Scientist: The target is a cyclic nucleotide-binding domain-containing protein from Alphaproteobacteria.

Target sequence: MALSRDIETIRRTGLFSGFSVDQLRLIAFTVTRLSCEAGETLFEEDADSLGAYLVESGTLTLEAAGRSAGIAGAGSLLAEAALISPVPHRVAAIAAEPAEILLIRRDQFLRLIEEYPDIATEMDRRLRRNFSEMVSALSAVKTRLSDF

Starting minibinder sequence: QNVPLMSDEELEDKFVEVLMDNGFEEDDVRGLIESFGDPDELRSFMITQTRLFERFGDRRRNR

Folding the sequences together gives this model.
Amino acid sequence: MALSRDIETIRRTGLFSGFSVDQLRLIAFTVTRLSCEAGETLFEEDADSLGAYLVESGTLTLEAAGRSAGIAGAGSLLAEAALISPVPHRVAAIAAEPAEILLIRRDQFLRLIEEYPDIATEMDRRLRRNFSEMVSALSAVKTRLSDF
Amino acid sequence: QNVPLMSDEELEDKFVEVLMDNGFEEDDVRGLIESFGDPDELRSFMITQTRLFERFGDRRRNR
Repeated sequence: MALSRDIETIRRTGLFSGFSVDQLRLIAFTVTRLSCEAGETLFEEDADSLGAYLVESGTLTLEAAGRSAGIAGAGSLLAEAALISPVPHRVAAIAAEPAEILLIRRDQFLRLIEEYPDIATEMDRRLRRNFSEMVSALSAVKTRLSDF
Repeated sequence: QNVPLMSDEELEDKFVEVLMDNGFEEDDVRGLIESFGDPDELRSFMITQTRLFERFGDRRRNR
């Protein structure tokens, strides 16, 4: 089993980059590896979600309402909200080239954080940091600039 | 979970409330809302952040 490769892929994702090696190892046990050929659909718009998808290699095009909604390459985490909530996918994801994907299944991830509450604590810390960084970036550029 | 979708107004109010409960200033949160040009992108962002903060955020305001 290529567990160490899965750990490295998860670590490169921004959401999980601050986790310990032991925490990453536990998360790696929740993943399912998927391979997509060029042109293959990873998930459909409005389909029920199973979890979040981490792109290990390759490129996916994202589509919503018949329009391009972006591109996701290696290190991208797709359907982040689906990791904890059974929301439908808001875009379709289609492989633009052969892609390797790690699916982090919601049902297994939720069981994991029940058993290991420190993972939920680290998620909270990452969530706050990411949001704070977005607010700081906007304050530096546009909003209320005259107040500083 | 088959919970009905919130209206745009309800979602925005909920998003601001949840972020303020997690220690963010209302002006900062609303400034971030105003930074979006695409309504669908904004809606997706608010849904994602609200759910993540509700699940993982510490709502204990004094701690």

Colleague: All structures and binding outcomes here are computed predictions, not measurements.

Scientist: What happens in the first step, with the binder's Leu52 to Ile?

Colleague: Predicted binding is essentially unchanged, so the start remains the parent sequence. In binder helix 3, Leu52 rests against the target's Glu80, Ile84 and Leu127. Isoleucine gives up Glu80 but keeps the hydrophobic partners, which may be enough.

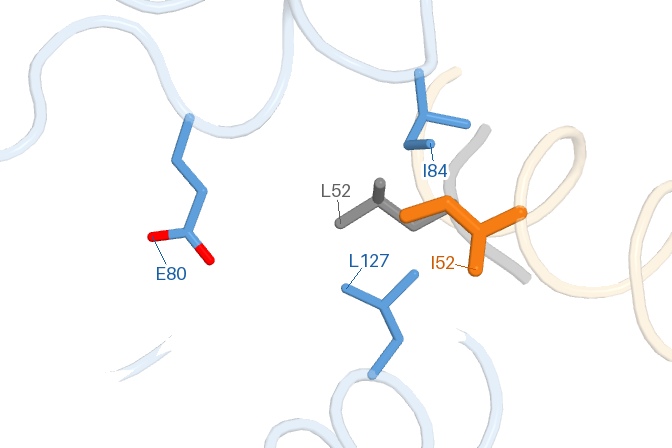
Binder Leu52 to Ile near target Glu80, Ile84 and Leu127, with the old side chain gray, the new one orange and target residues blue. Dashes in these pictures mark polar contacts in a single prediction; the text goes by what most predictions agree on, which may be fewer bonds.

Scientist: And Phe56 to Ser, in the same helix?

Colleague: That brings a predicted loss, and Phe56 stays. Its ring lies among the target's Ile84, Ile113, Ala120, Met123 and Asp124. The variant cannot be placed reliably, but serine is presumably too small and polar for this largely hydrophobic patch.

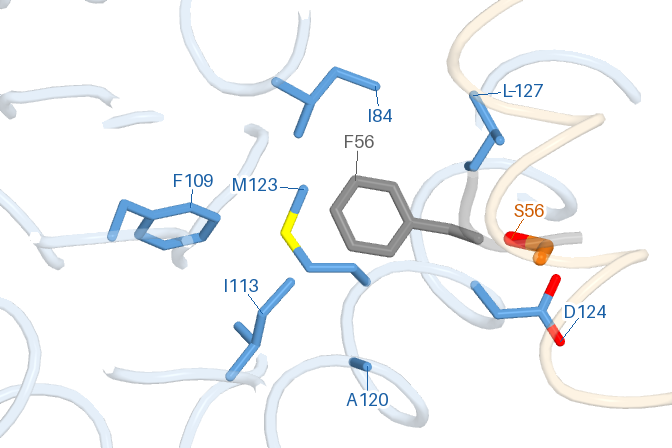
Phe56 to Ser, overlaid on the parent's pose, with target residues including Ile84, Ile113, Ala120 and Met123.

Scientist: What about its neighbor, Arg55 to Phe?

Colleague: The predicted gain is large, and this becomes the parent sequence. Arginine touches only the target's Ile84, whereas phenylalanine also reaches Leu110 and Ile113. An aromatic ring probably covers these nonpolar side chains better than a charged group does. Elsewhere, binder Arg60 forms a salt bridge with target Asp124, while approaching the like-charged Arg128. Binder Asn22 lets go of target Arg128, and binder Phe56 of target Ile113.

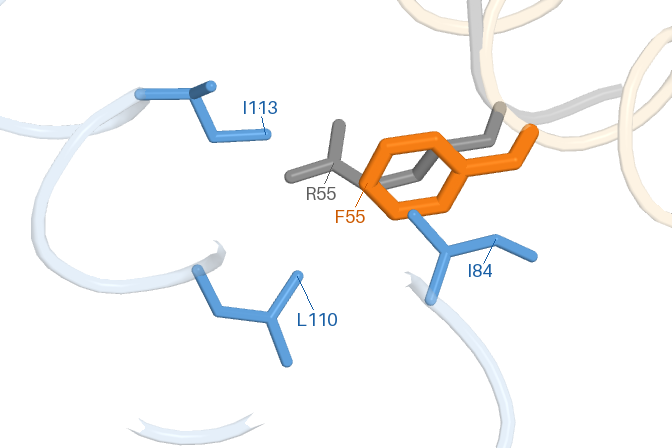
Arg55 to Phe, with target Ile84, Leu110 and Ile113.

Scientist: How do Phe55 to Asp and Phe56 to Met fare together?

Colleague: They produce a large predicted loss and are dropped. Asp55 trades the hydrophobic contacts for a hydrogen bond to target Ser85. Met56 touches the target's Asp124 and Leu127 but misses Ile84, Phe109, Ala120 and Met123. Uncovering nonpolar surface is the likely cost, though each substitution's share is unknown.

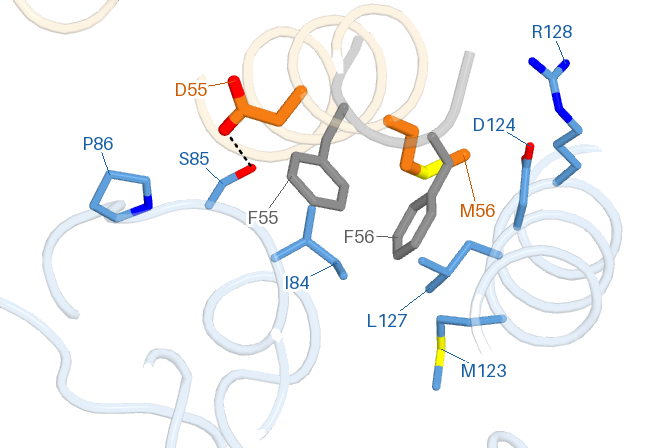
Phe55 to Asp and Phe56 to Met, with target residues including Ile84, Ser85, Asp124 and Leu127.

Scientist: What comes of Phe24 to Gln, in a binder loop, with Leu32 to Ile in helix 2?

Colleague: The prediction stays about level, and the parent sequence stands. Gln24 keeps target Phe131 but loses Arg128 and Ser132. Ile32 retains the target's Phe131 and Met134 and adds Val135, while binder Val29 also meets Phe131. These shifts may offset each other, or each may matter little.

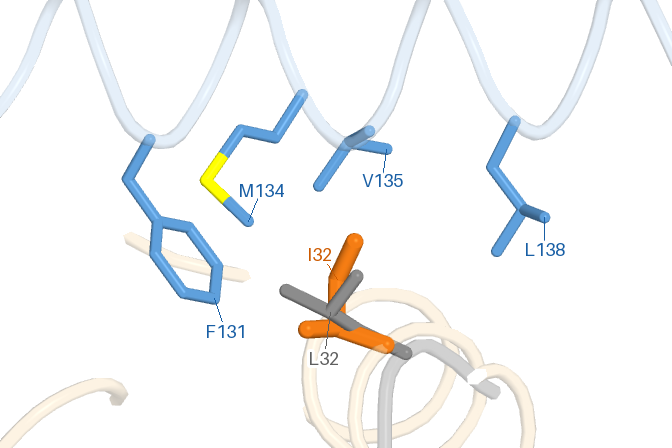
Leu32 to Ile, with target Phe131, Met134, Val135 and Leu138.

Scientist: Back in helix 3, what about Phe56 to Lys with Arg59 to Ile?

Colleague: A large predicted loss follows, so neither is kept. In the parent sequence, Phe56 occupies the hydrophobic patch and Arg59 leans on target Ala120. The variant has no dependable pose. Burying lysine's charge would plausibly be costly, although position 59 could contribute too.

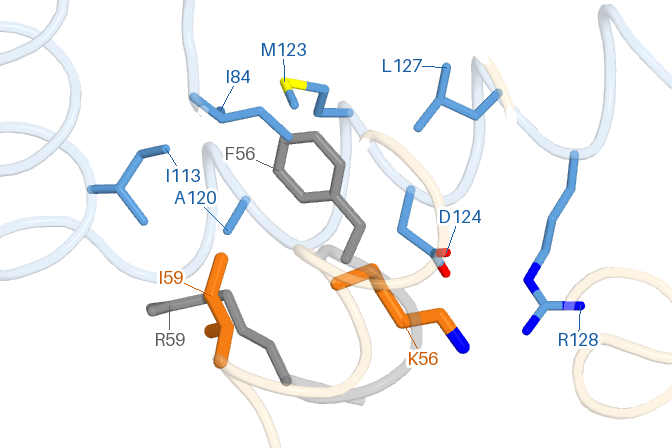
Phe56 to Lys and Arg59 to Ile, with target residues including Ile84, Ala120, Met123 and Asp124.

Scientist: And Phe15 to Val with Phe45 to Ile?

Colleague: This pair is also set aside, with a large predicted loss. From helices 1 and 3, both binder rings meet target Phe131, and Phe45 also contacts target Met134. The variant's placement is uncertain, but smaller side chains might leave gaps around Phe131 or loosen the binder's own core.

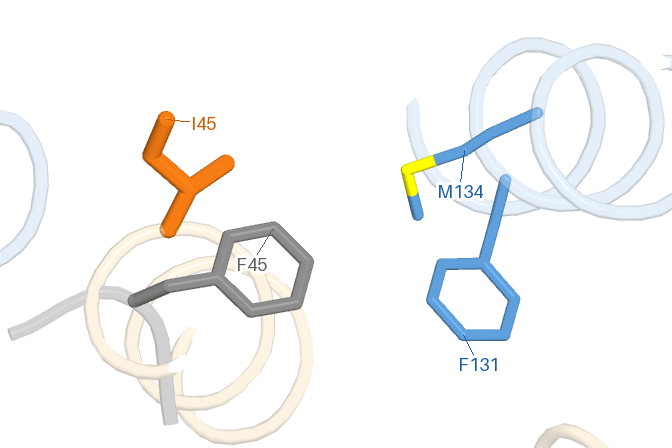
Phe45 to Ile in the paired variant, with target Phe131 and Met134.

Scientist: What does Phe45 to Ile do alone?

Colleague: It gives a predicted loss, milder than the pair's, so Phe45 remains. Isoleucine makes no lasting target contact, probably because it lacks the ring's reach. The comparison suggests that Phe15 to Val adds a cost in the pair.

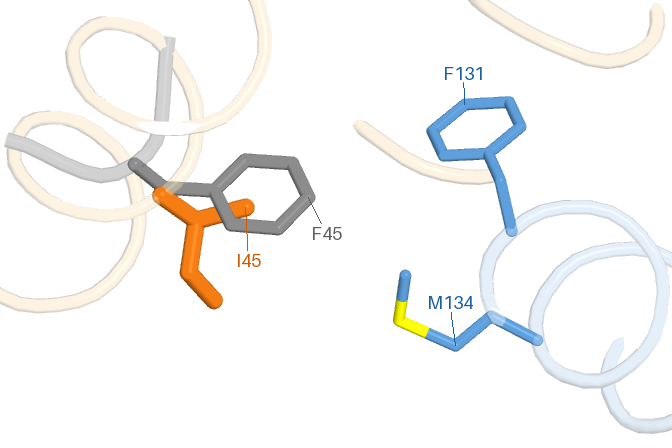
Phe45 to Ile alone, with target Phe131 and Met134.

Scientist: How about Asn2 to Leu with Leu32 to Ile?

Colleague: There is no clear predicted gain or loss, and neither carries forward. Binder position 2, in a loop, has no persistent target contact with either side chain. Ile32 again adds target Val135, without evident benefit.

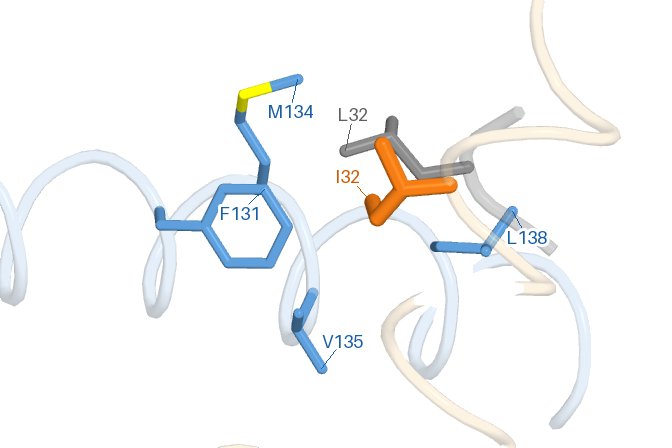
Leu32 to Ile, beside target Phe131, Met134, Val135 and Leu138.

Scientist: What follows from Gln1 to His with Phe24 to Asp?

Colleague: The result is a large predicted loss, leaving the parent sequence as it is. Gln1 only grazes the target's Asp46, Ala47 and Pro88, and histidine holds no contact. Asp24 keeps target Phe131 but loses Arg128 and Ser132. Glutamine sheds the same contacts in a variant that holds level, so those alone do not explain it. A negative charge beside Phe131 may be the trouble, but this step does not isolate it.

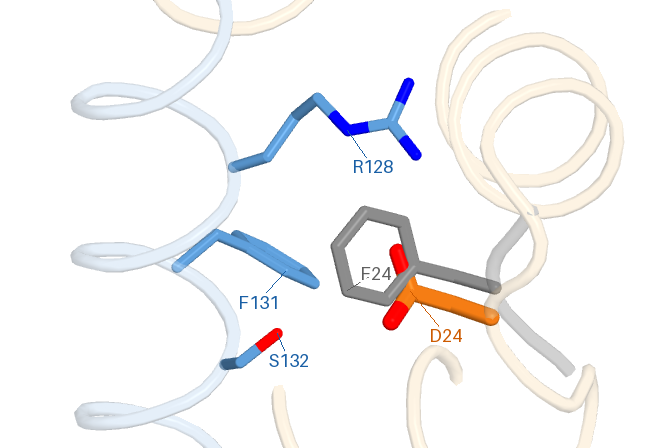
Phe24 to Asp, with target Arg128, Phe131 and Ser132.

Scientist: And Phe55 to Val?

Colleague: The predicted loss is large, so phenylalanine stays. Valine touches target Ile84 but falls short of Leu110 and Ile113, as arginine does. Being hydrophobic seems insufficient here without the size to span the patch.

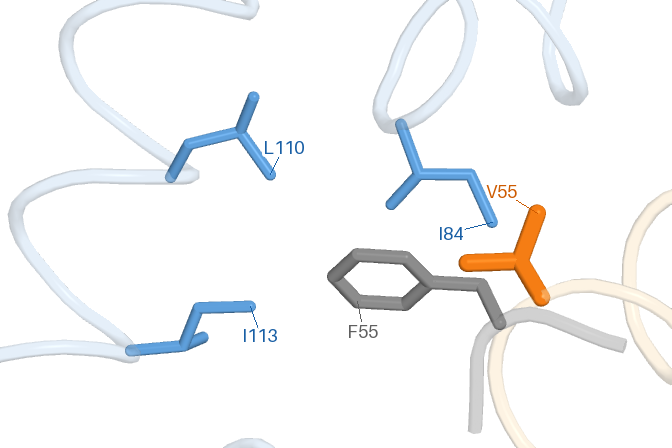
Phe55 to Val, with target Ile84, Leu110 and Ile113.

Scientist: What does Gln1 to Asn do?

Colleague: It leaves predicted binding about the same and is not adopted. The faint contacts at the binder's tip disappear, which suggests they contribute little.

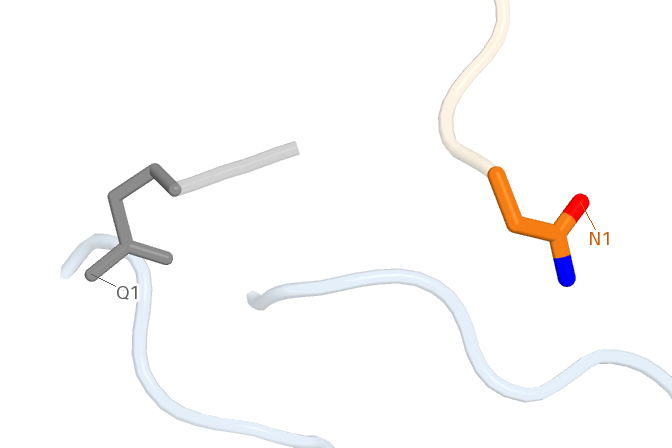
Gln1 to Asn, with the old binder overlaid on the new pose and no target residue near enough to draw.

Scientist: In helix 1, how does Leu19 to Tyr fare?

Colleague: It shows a predicted loss, and Leu19 is retained. Either residue contacts target Phe131, but with tyrosine, binder Phe53 loses the target's Leu127 and Phe131, and binder Arg51 loses target Val87. The bulkier ring may disturb nearby packing, which a regained hydrogen bond from binder Asn22 to target Arg128 apparently cannot offset.

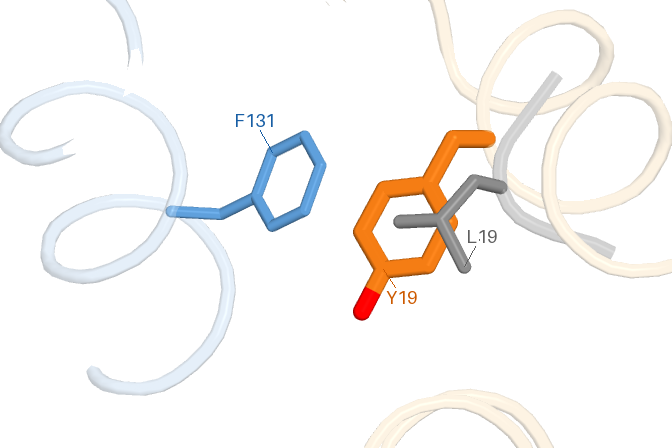
Leu19 to Tyr, with target Phe131.

Scientist: What about Leu32 to Val with Arg51 to Leu?

Colleague: Together they yield a predicted gain and form the new parent sequence. Val32 keeps target Phe131 and exchanges Met134 for Leu138. In helix 3, Leu51 keeps target Ala81 and releases Val87. Binder Pro4 now meets target Val87, binder Val29 meets target Phe131, and binder Ser44 hydrogen-bonds to target Arg90. The smaller nonpolar side chains may let the binder settle more snugly, but neither can be credited alone.

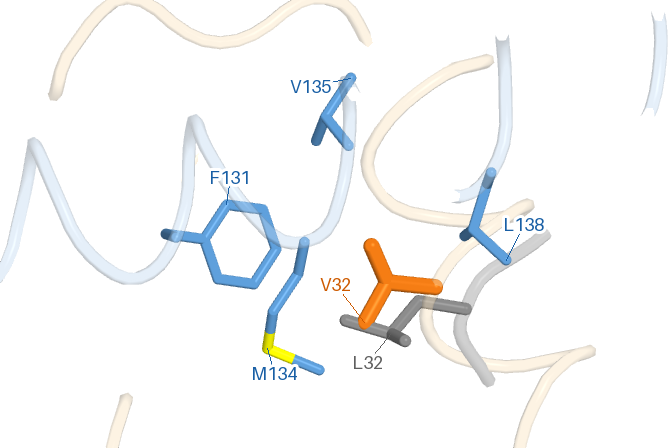
Leu32 to Val, with target Phe131, Met134, Val135 and Leu138.

Scientist: And Arg59 to Trp?

Colleague: Predicted binding hardly moves, so Arg59 stays. Tryptophan extends beyond target Ala120 to Ile113 and Pro117, and binder Leu52 picks up target Ala81. The contacts do not explain why this extra packing brings no gain.

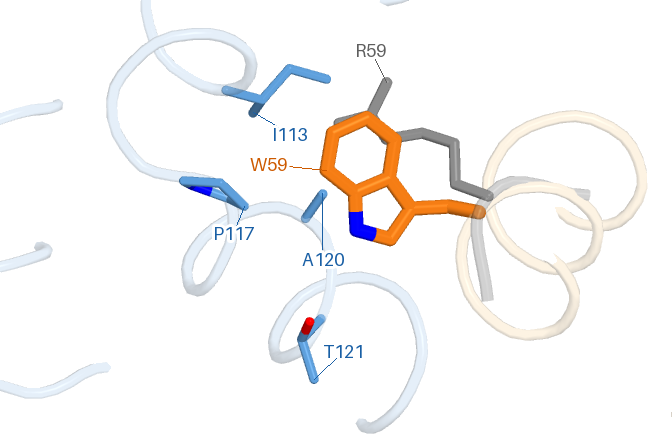
Arg59 to Trp, with target Ile113, Pro117, Ala120 and Thr121.

Scientist: What happens with Val29 to Ile, in helix 2?

Colleague: This step is roughly neutral in the predictions, and valine is kept. Val29 sits against target Phe131, while isoleucine only brushes it, suggesting a minor contact.

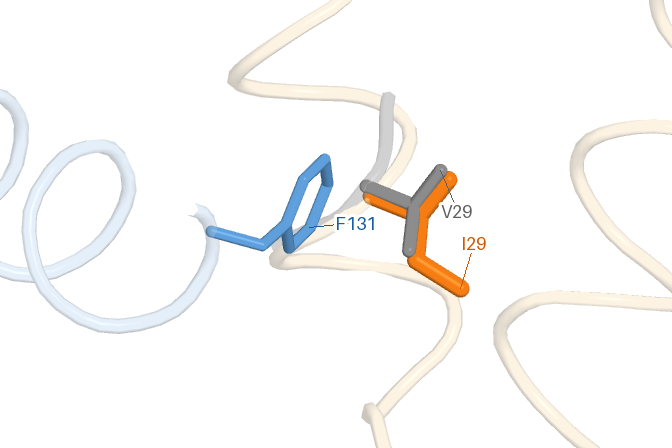
Val29 to Ile, with target Phe131.

Scientist: Which design ranks highest overall?

Colleague: The one carrying Leu32 to Val, Arg51 to Leu and Arg55 to Phe, with a large predicted gain over the start and a confidently modelled interface.

Its sequence is: QNVPLMSDEELEDKFVEVLMDNGFEEDDVRGVIESFGDPDELRSFMITQTLLFEFFGDRRRNR

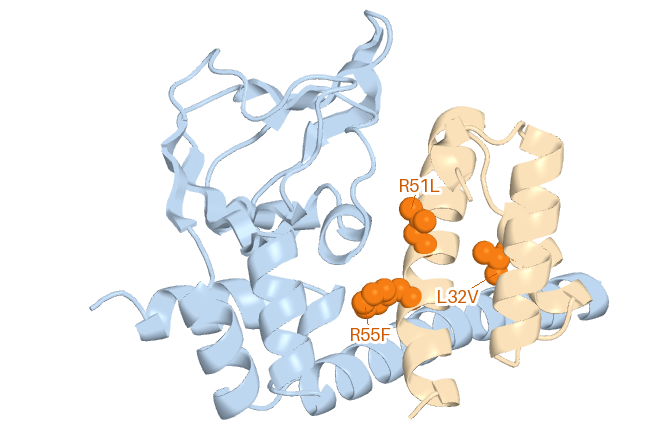
The whole final complex, with the target pale blue, the binder pale orange and the side chains that differ from the start as orange spheres.

Scientist: So what does this target want from a binder?

Colleague: The predictions favor nonpolar cover over two patches. At the first, around the target's Ile84, Leu110, Ile113, Met123 and Leu127, they prefer large aromatic rings at binder positions 55 and 56, supported by leucine or isoleucine at 52. At the second, target Phe131 is enclosed by the binder's aromatic Phe15, Phe24, Phe45 and Phe53 and aliphatic Leu19, Val29 and Val32, the last favored together with Leu51. The modelled polar links, none tested directly, join binder Asp40, Ser44 and Arg60 to target Arg67, Arg90 and Asp124, respectively.

The predictions disfavor small or charged residues at binder position 55, serine at 56, isoleucine at 45 and tyrosine at 19. Paired substitutions also cast doubt on lysine at 56, aspartate at 24 and valine at 15. Well-fitted side chains on the two patches appear to count for more than extra contacts at the edge.